Nanobody design against a Holdemania PTS glucose-subfamily IIA component

The binder covers a surface of the Holdemania PTS system glucose-subfamily IIA component where strands, loops and short helices bring together leucine, methionine, phenylalanine and histidine side chains, with acidic residues alongside. All structures and outcomes here are computed estimates, and confirming them would take experiments.

Target sequence: MFNLLKKKETEPTVLAPCDGRIVPLEQVKDATFSQKMMGDGFAVMPAGEYIVAPFKGTVLMVFPTLHAIGLRAEDGLEFLIHIGMDTVNEKGKGFECFVREGDKIKPGTTLIHFDREALQAKGYDMTIPCVITNGTEFSITRLITAENAKAGKTSVLTYSQNRG

Starting nanobody (VHH): QVQLQESGGGLVQAGGSLRLSCAASGTSLRFKLMGWYRQAPGKEREFVATIARNQRTLYADSVKGRFTISRDNAKNTVYLQMNSLKPEDTAVYYCAVYLTISSRYGYWGQGTQVTVSS

Numbering runs sequentially along each chain and follows no antibody scheme. Each candidate is made from and compared with the working design, the best so far, which is initially the starting nanobody.

The first candidate, F31D in CDR1 with R56K in CDR2, comes out far behind in the prediction. Binder F31 lies against target L60, M61, F63, G70, L80 and T133, while binder R56 hydrogen-bonds to the target backbone at Q35 and K36. The variant cannot be placed reliably on the target. A charge in that greasy patch is a likely cause, though the changes are not separated.

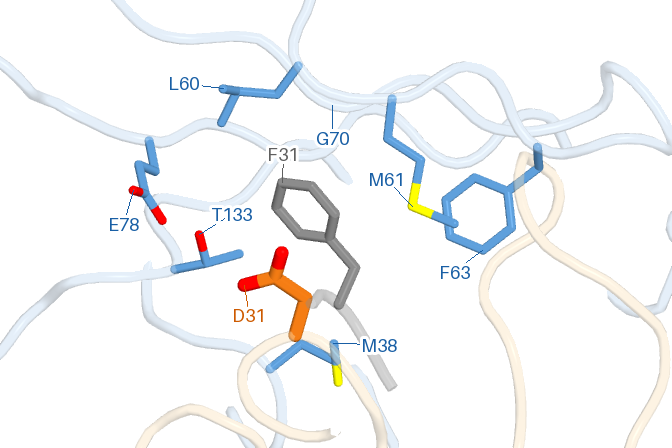
F31D laid onto the earlier design's pose, with the old side chain gray, the new one orange and target residues, including L60, M61 and F63, blue. In every panel, a dashed line is a polar contact in that particular model; the discussion ignores those that don't recur across predictions.

R30F with K32Y, both in CDR1, comes out ahead and becomes the working design. Binder R30 forms a salt bridge with target E78 but sits near the positive target R72; phenylalanine instead rests against target L60 and E78. Binder K32 only grazes the surface, whereas tyrosine meets target M61 and F63. Relief of repulsion, added packing or both could explain the gain.

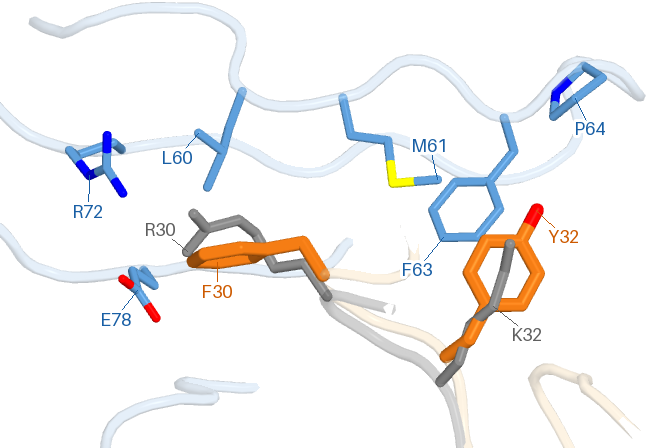
R30F and K32Y beside target L60, M61, F63, R72 and E78.

Pairing Y32L in CDR1 with L99S in CDR3 puts the candidate behind. Both positions still touch target F63, but binder residue 32 loses target M61 and binder residue 99 loses target H82. The smaller side chains probably cover this surface less well.

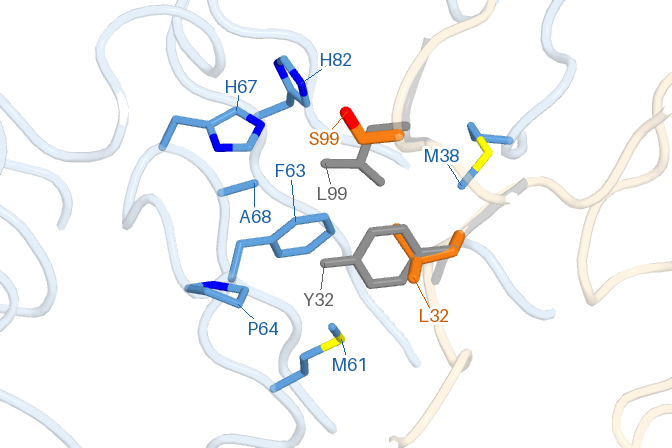
Y32L and L99S with target M61, F63 and H82.

With L33F in CDR1 and T100N in CDR3, the design comes out far behind. The new phenylalanine keeps leucine's contacts with target M37 and M38 and adds target T32. Asparagine trades threonine's packing against target T32, F33 and H82 for a hydrogen bond to target D30. Either that lost packing or the ring's bulk may be responsible.

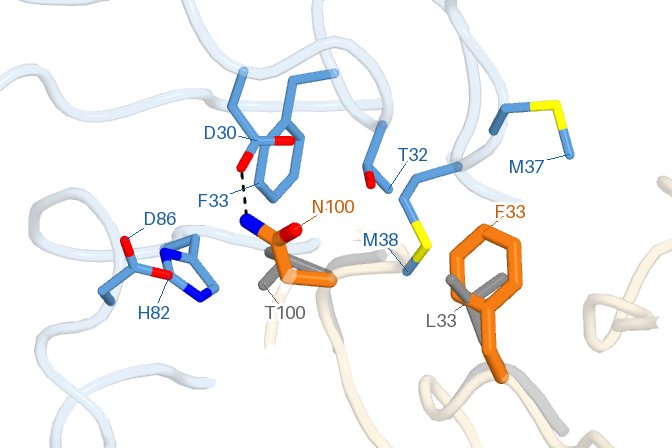
L33F and T100N among target D30, T32, F33, M37, M38 and H82.

F30Q, a single CDR1 change, comes out ahead in the prediction and is carried forward. Glutamine gives up the ring's contact with target L60 but stays against target E78 and hydrogen-bonds to it. Nearby, binder S28 gains a bond to the target L60 backbone and contact with target M61, and binder F31 exchanges target F63 for E78. A neutral hydrogen-bond donor seems to suit this spot between opposite charges.

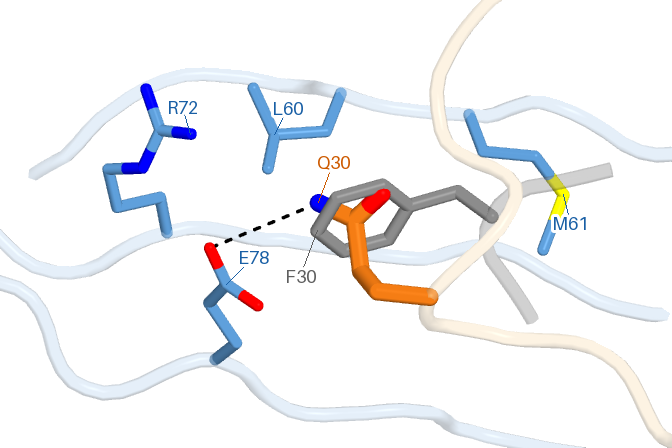
F30Q near target L60, M61, R72 and E78.

The CDR1 pair Y32V and L33F comes out far behind. In the working design, binder Y32 covers target M61 and F63, and binder L33 meets target M37 and M38. The variant yields no dependable binding arrangement, so there are no new contacts to explain the loss.

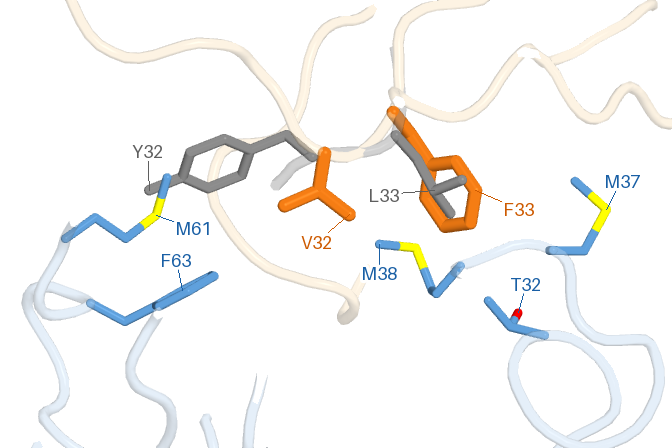
Y32V and L33F with target M37, M38, M61 and F63.

In CDR3, I101S with S102Y comes out behind. Binder residue 101 keeps its backbone hydrogen bond to target T32, and serine adds another. Binder S102, however, bonds to target D30 and D86, while tyrosine only brushes D30, and binder T100 loses its contact with target T32. A short hydroxyl side chain probably fits between these aspartates better than a ring.

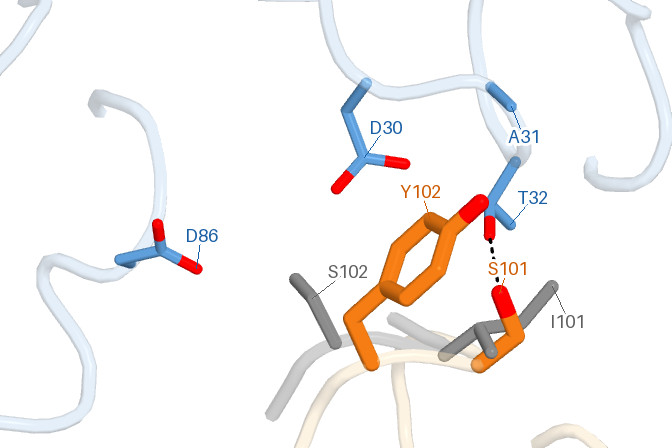
I101S and S102Y beside target D30, T32 and D86.

S28E in CDR1 with R53N in CDR2 comes out about level and is not kept. Glutamate touches target L60 but lacks serine's bond to its backbone. Asparagine gives up arginine's salt bridge to target E78 and most of its contact with target T133 and N134. The contacts do not explain why these losses cost so little.

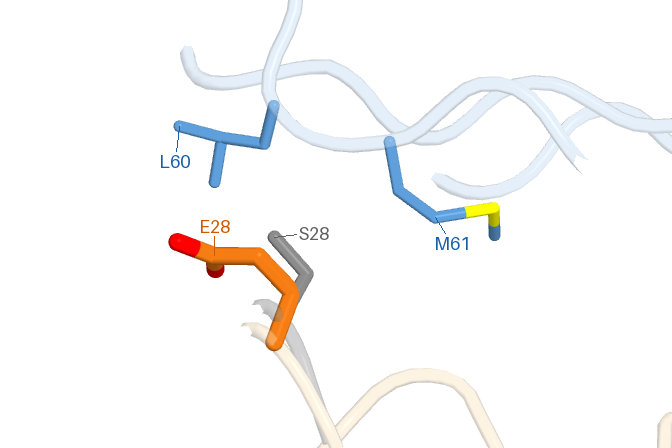
S28E next to target L60 and M61.

The prediction places L33I in CDR1 with S102F in CDR3 far behind. Isoleucine retains target M38 but loses M37, and phenylalanine finds no lasting contact in place of serine's bonds to target D30 and D86. CDR2 also loosens, as binder R53 loses its salt bridge and binder N54 its bond to the target M37 backbone. Either change could contribute.

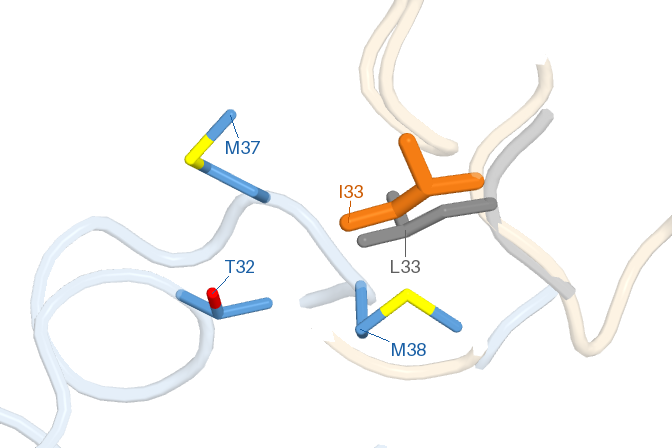
L33I with target T32, M37 and M38.

L58F in CDR2 with Y105L in CDR3 comes out far behind. Binder residue 58 keeps target M37 and adds Q35, while binder residue 105 keeps target V88 and adds K91. Binder R53 loses contact with target N134, but these modest shifts do not account for so large a drop.

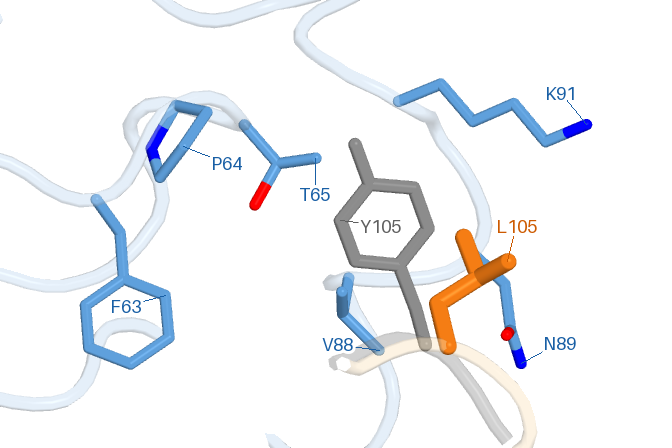
Y105L near target F63, T65, V88 and K91.

Combining A52G in CDR2 with R104P in CDR3 brings the candidate out ahead, and both changes enter the working design. Glycine loses most of alanine's contact with target M37, and binder N54 and R56 lose bonds to the target backbone. Neither arginine nor proline at binder position 104 holds a contact, but neighbouring S103 now hydrogen-bonds to target D86 and N89. Proline may set the loop in a favorable shape, although its effect is not separated from glycine's.

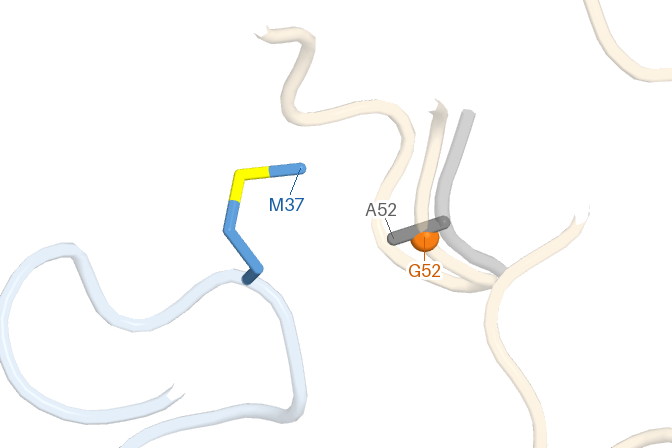
A52G beside target M37.

F31Y in CDR1 comes out behind in the prediction. Tyrosine keeps the phenylalanine's contacts, reaches target F79 and hydrogen-bonds to the target L71 backbone, while binder S103 loses its bond to target N89. Burying a hydroxyl in this largely nonpolar patch may cost more than the new bond returns.

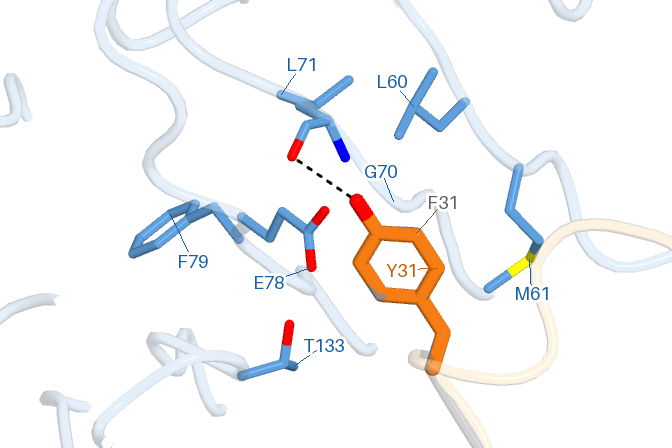
F31Y among target L60, M61, G70, L71 and F79.

At the same position, F31G comes out far behind. The ring's contacts with target L60, M61, G70, E78, L80 and T133 give way to glancing contact with target M38, F63 and L80. Binder Q30 picks up target L60, G70 and T133, but apparently cannot replace a buried aromatic ring.

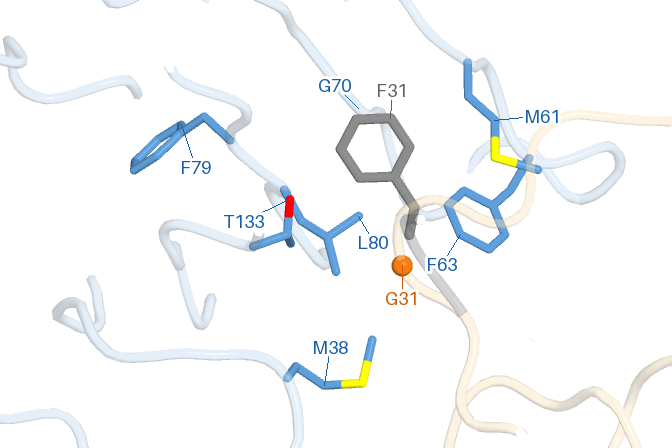
F31G with target M38, M61, F63, L80 and T133.

L58R in CDR2 with I101T in CDR3 leaves the prediction about even, so the working design stands. Leucine's packing against target Q35 and M37 becomes only light contact with arginine. Threonine keeps the backbone bond to target T32 and adds one from its side chain. Binder L33 also gains target T32, while binder T100 loses target H82, so gains and losses may cancel.

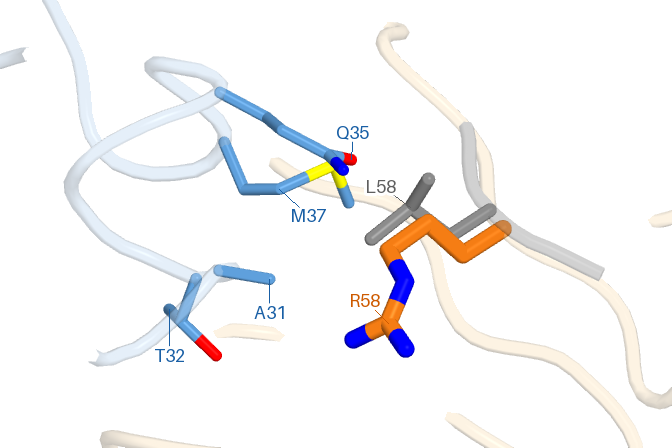
L58R near target T32, Q35 and M37.

A candidate carrying L33Y in CDR1 and I51Y in CDR2 comes out far behind. Binder Y33 stays against target M37 and M38 and adds bonds to the target backbone at T32 and M38. Binder residue 51 loses its faint contact with target M37. Binder R53 gains a backbone bond with target M37 but loses target E78 and N134, and binder T100 loses target T32. The added bulk may displace neighbouring residues.

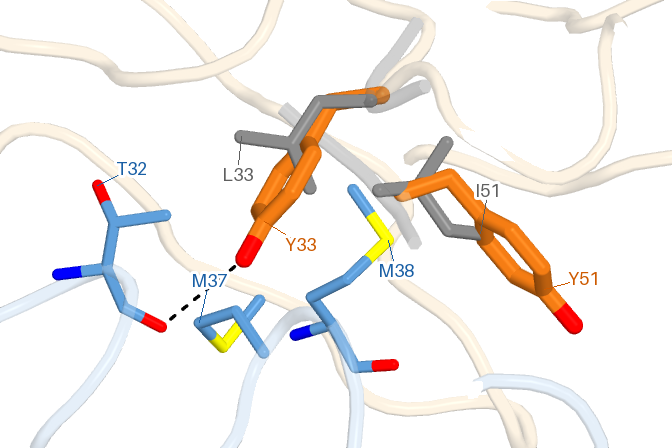
L33Y and I51Y with target T32, M37 and M38.

G106R with Y107K, at the end of CDR3, comes out far behind. The original residues only skim target F63 and P64 respectively, and neither replacement settles against the target. Binder S103 loses its hold on target D86, which suggests an indirect effect through loop shape.

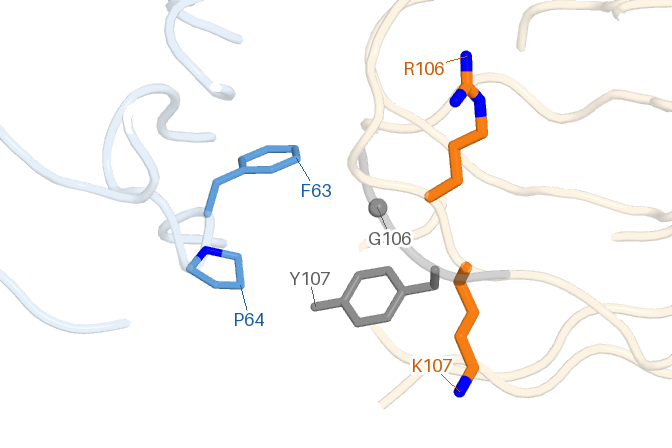
G106R and Y107K near target F63 and P64.

Y105R in CDR3 comes out roughly level and is not adopted. Tyrosine lies against target F63, T65 and V88. Arginine keeps target V88 and hydrogen-bonds to target N89, but approaches the positive target K91. The new bond may offset the repulsion and lost packing.

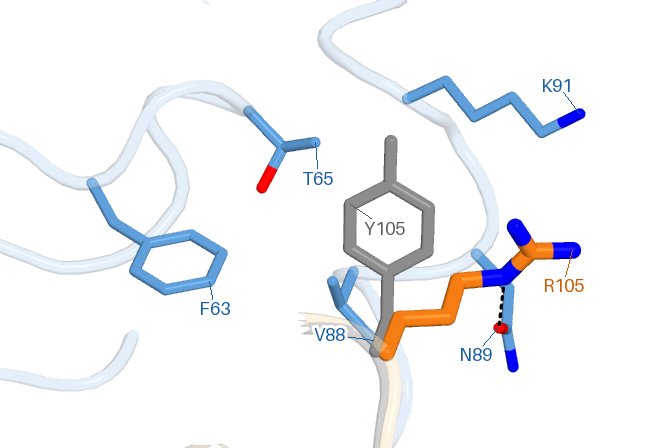
Y105R among target F63, T65, V88, N89 and K91.

I51Y alone, in CDR2, comes out about even with the working design, which stays unchanged. The faint contact with target M37 disappears, and binder R53 again trades target E78 and N134 for a backbone bond with target M37. Since this shift is tolerated, L33Y, alone or in combination, is the likely reason the earlier L33Y and I51Y pair falls so far behind.

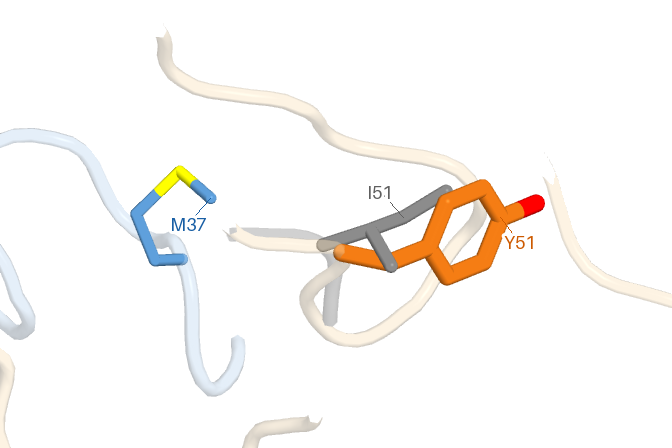
I51Y beside target M37.

The best design overall carries R30Q, K32Y, A52G and R104P. It comes out far ahead of the starting nanobody in the prediction, with a confidently modelled interface.

Final sequence: QVQLQESGGGLVQAGGSLRLSCAASGTSLQFYLMGWYRQAPGKEREFVATIGRNQRTLYADSVKGRFTISRDNAKNTVYLQMNSLKPEDTAVYYCAVYLTISSPYGYWGQGTQVTVSS

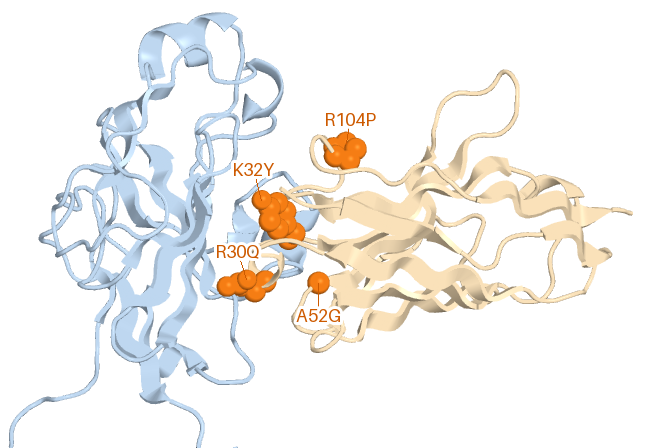
The whole final complex, with the target pale blue, the binder pale orange and the side chains that differ from the start as orange spheres.

For this target, the predictions favor a nonpolar anchor in CDR1. Binder position 31 does best as phenylalanine, seated against target L60, M61, G70 and L80; adding a hydroxyl costs something, and removing the ring costs much more. Glutamine is favored at binder position 30, near target E78 and R72. The best design also has tyrosine at 32 against target F63 and leucine at 33 against target M37 and M38. Every replacement of that leucine falls far behind, though always alongside a second change.

In CDR3, the predictions favor keeping binder L99 and T100 against target F33, F63 and H82, and small hydrogen-bond donors at 102 and 103 facing target D30, D86 and N89. Proline at binder position 104 is favored together with glycine at 52. Much of this evidence comes from paired changes. Binder positions 28, 51, 53, 58, 101 and 105 each tolerate a replacement in at least one candidate, without gain.

The changes to avoid are rings at binder positions 33 and 102, smaller side chains at 32 and 99 together, the basic pair at 106 and 107, and L58F with Y105L. Extra hydrogen bonds alone do not ensure better predicted binding: side chains seem to do best here when their size and polarity match the patch they face.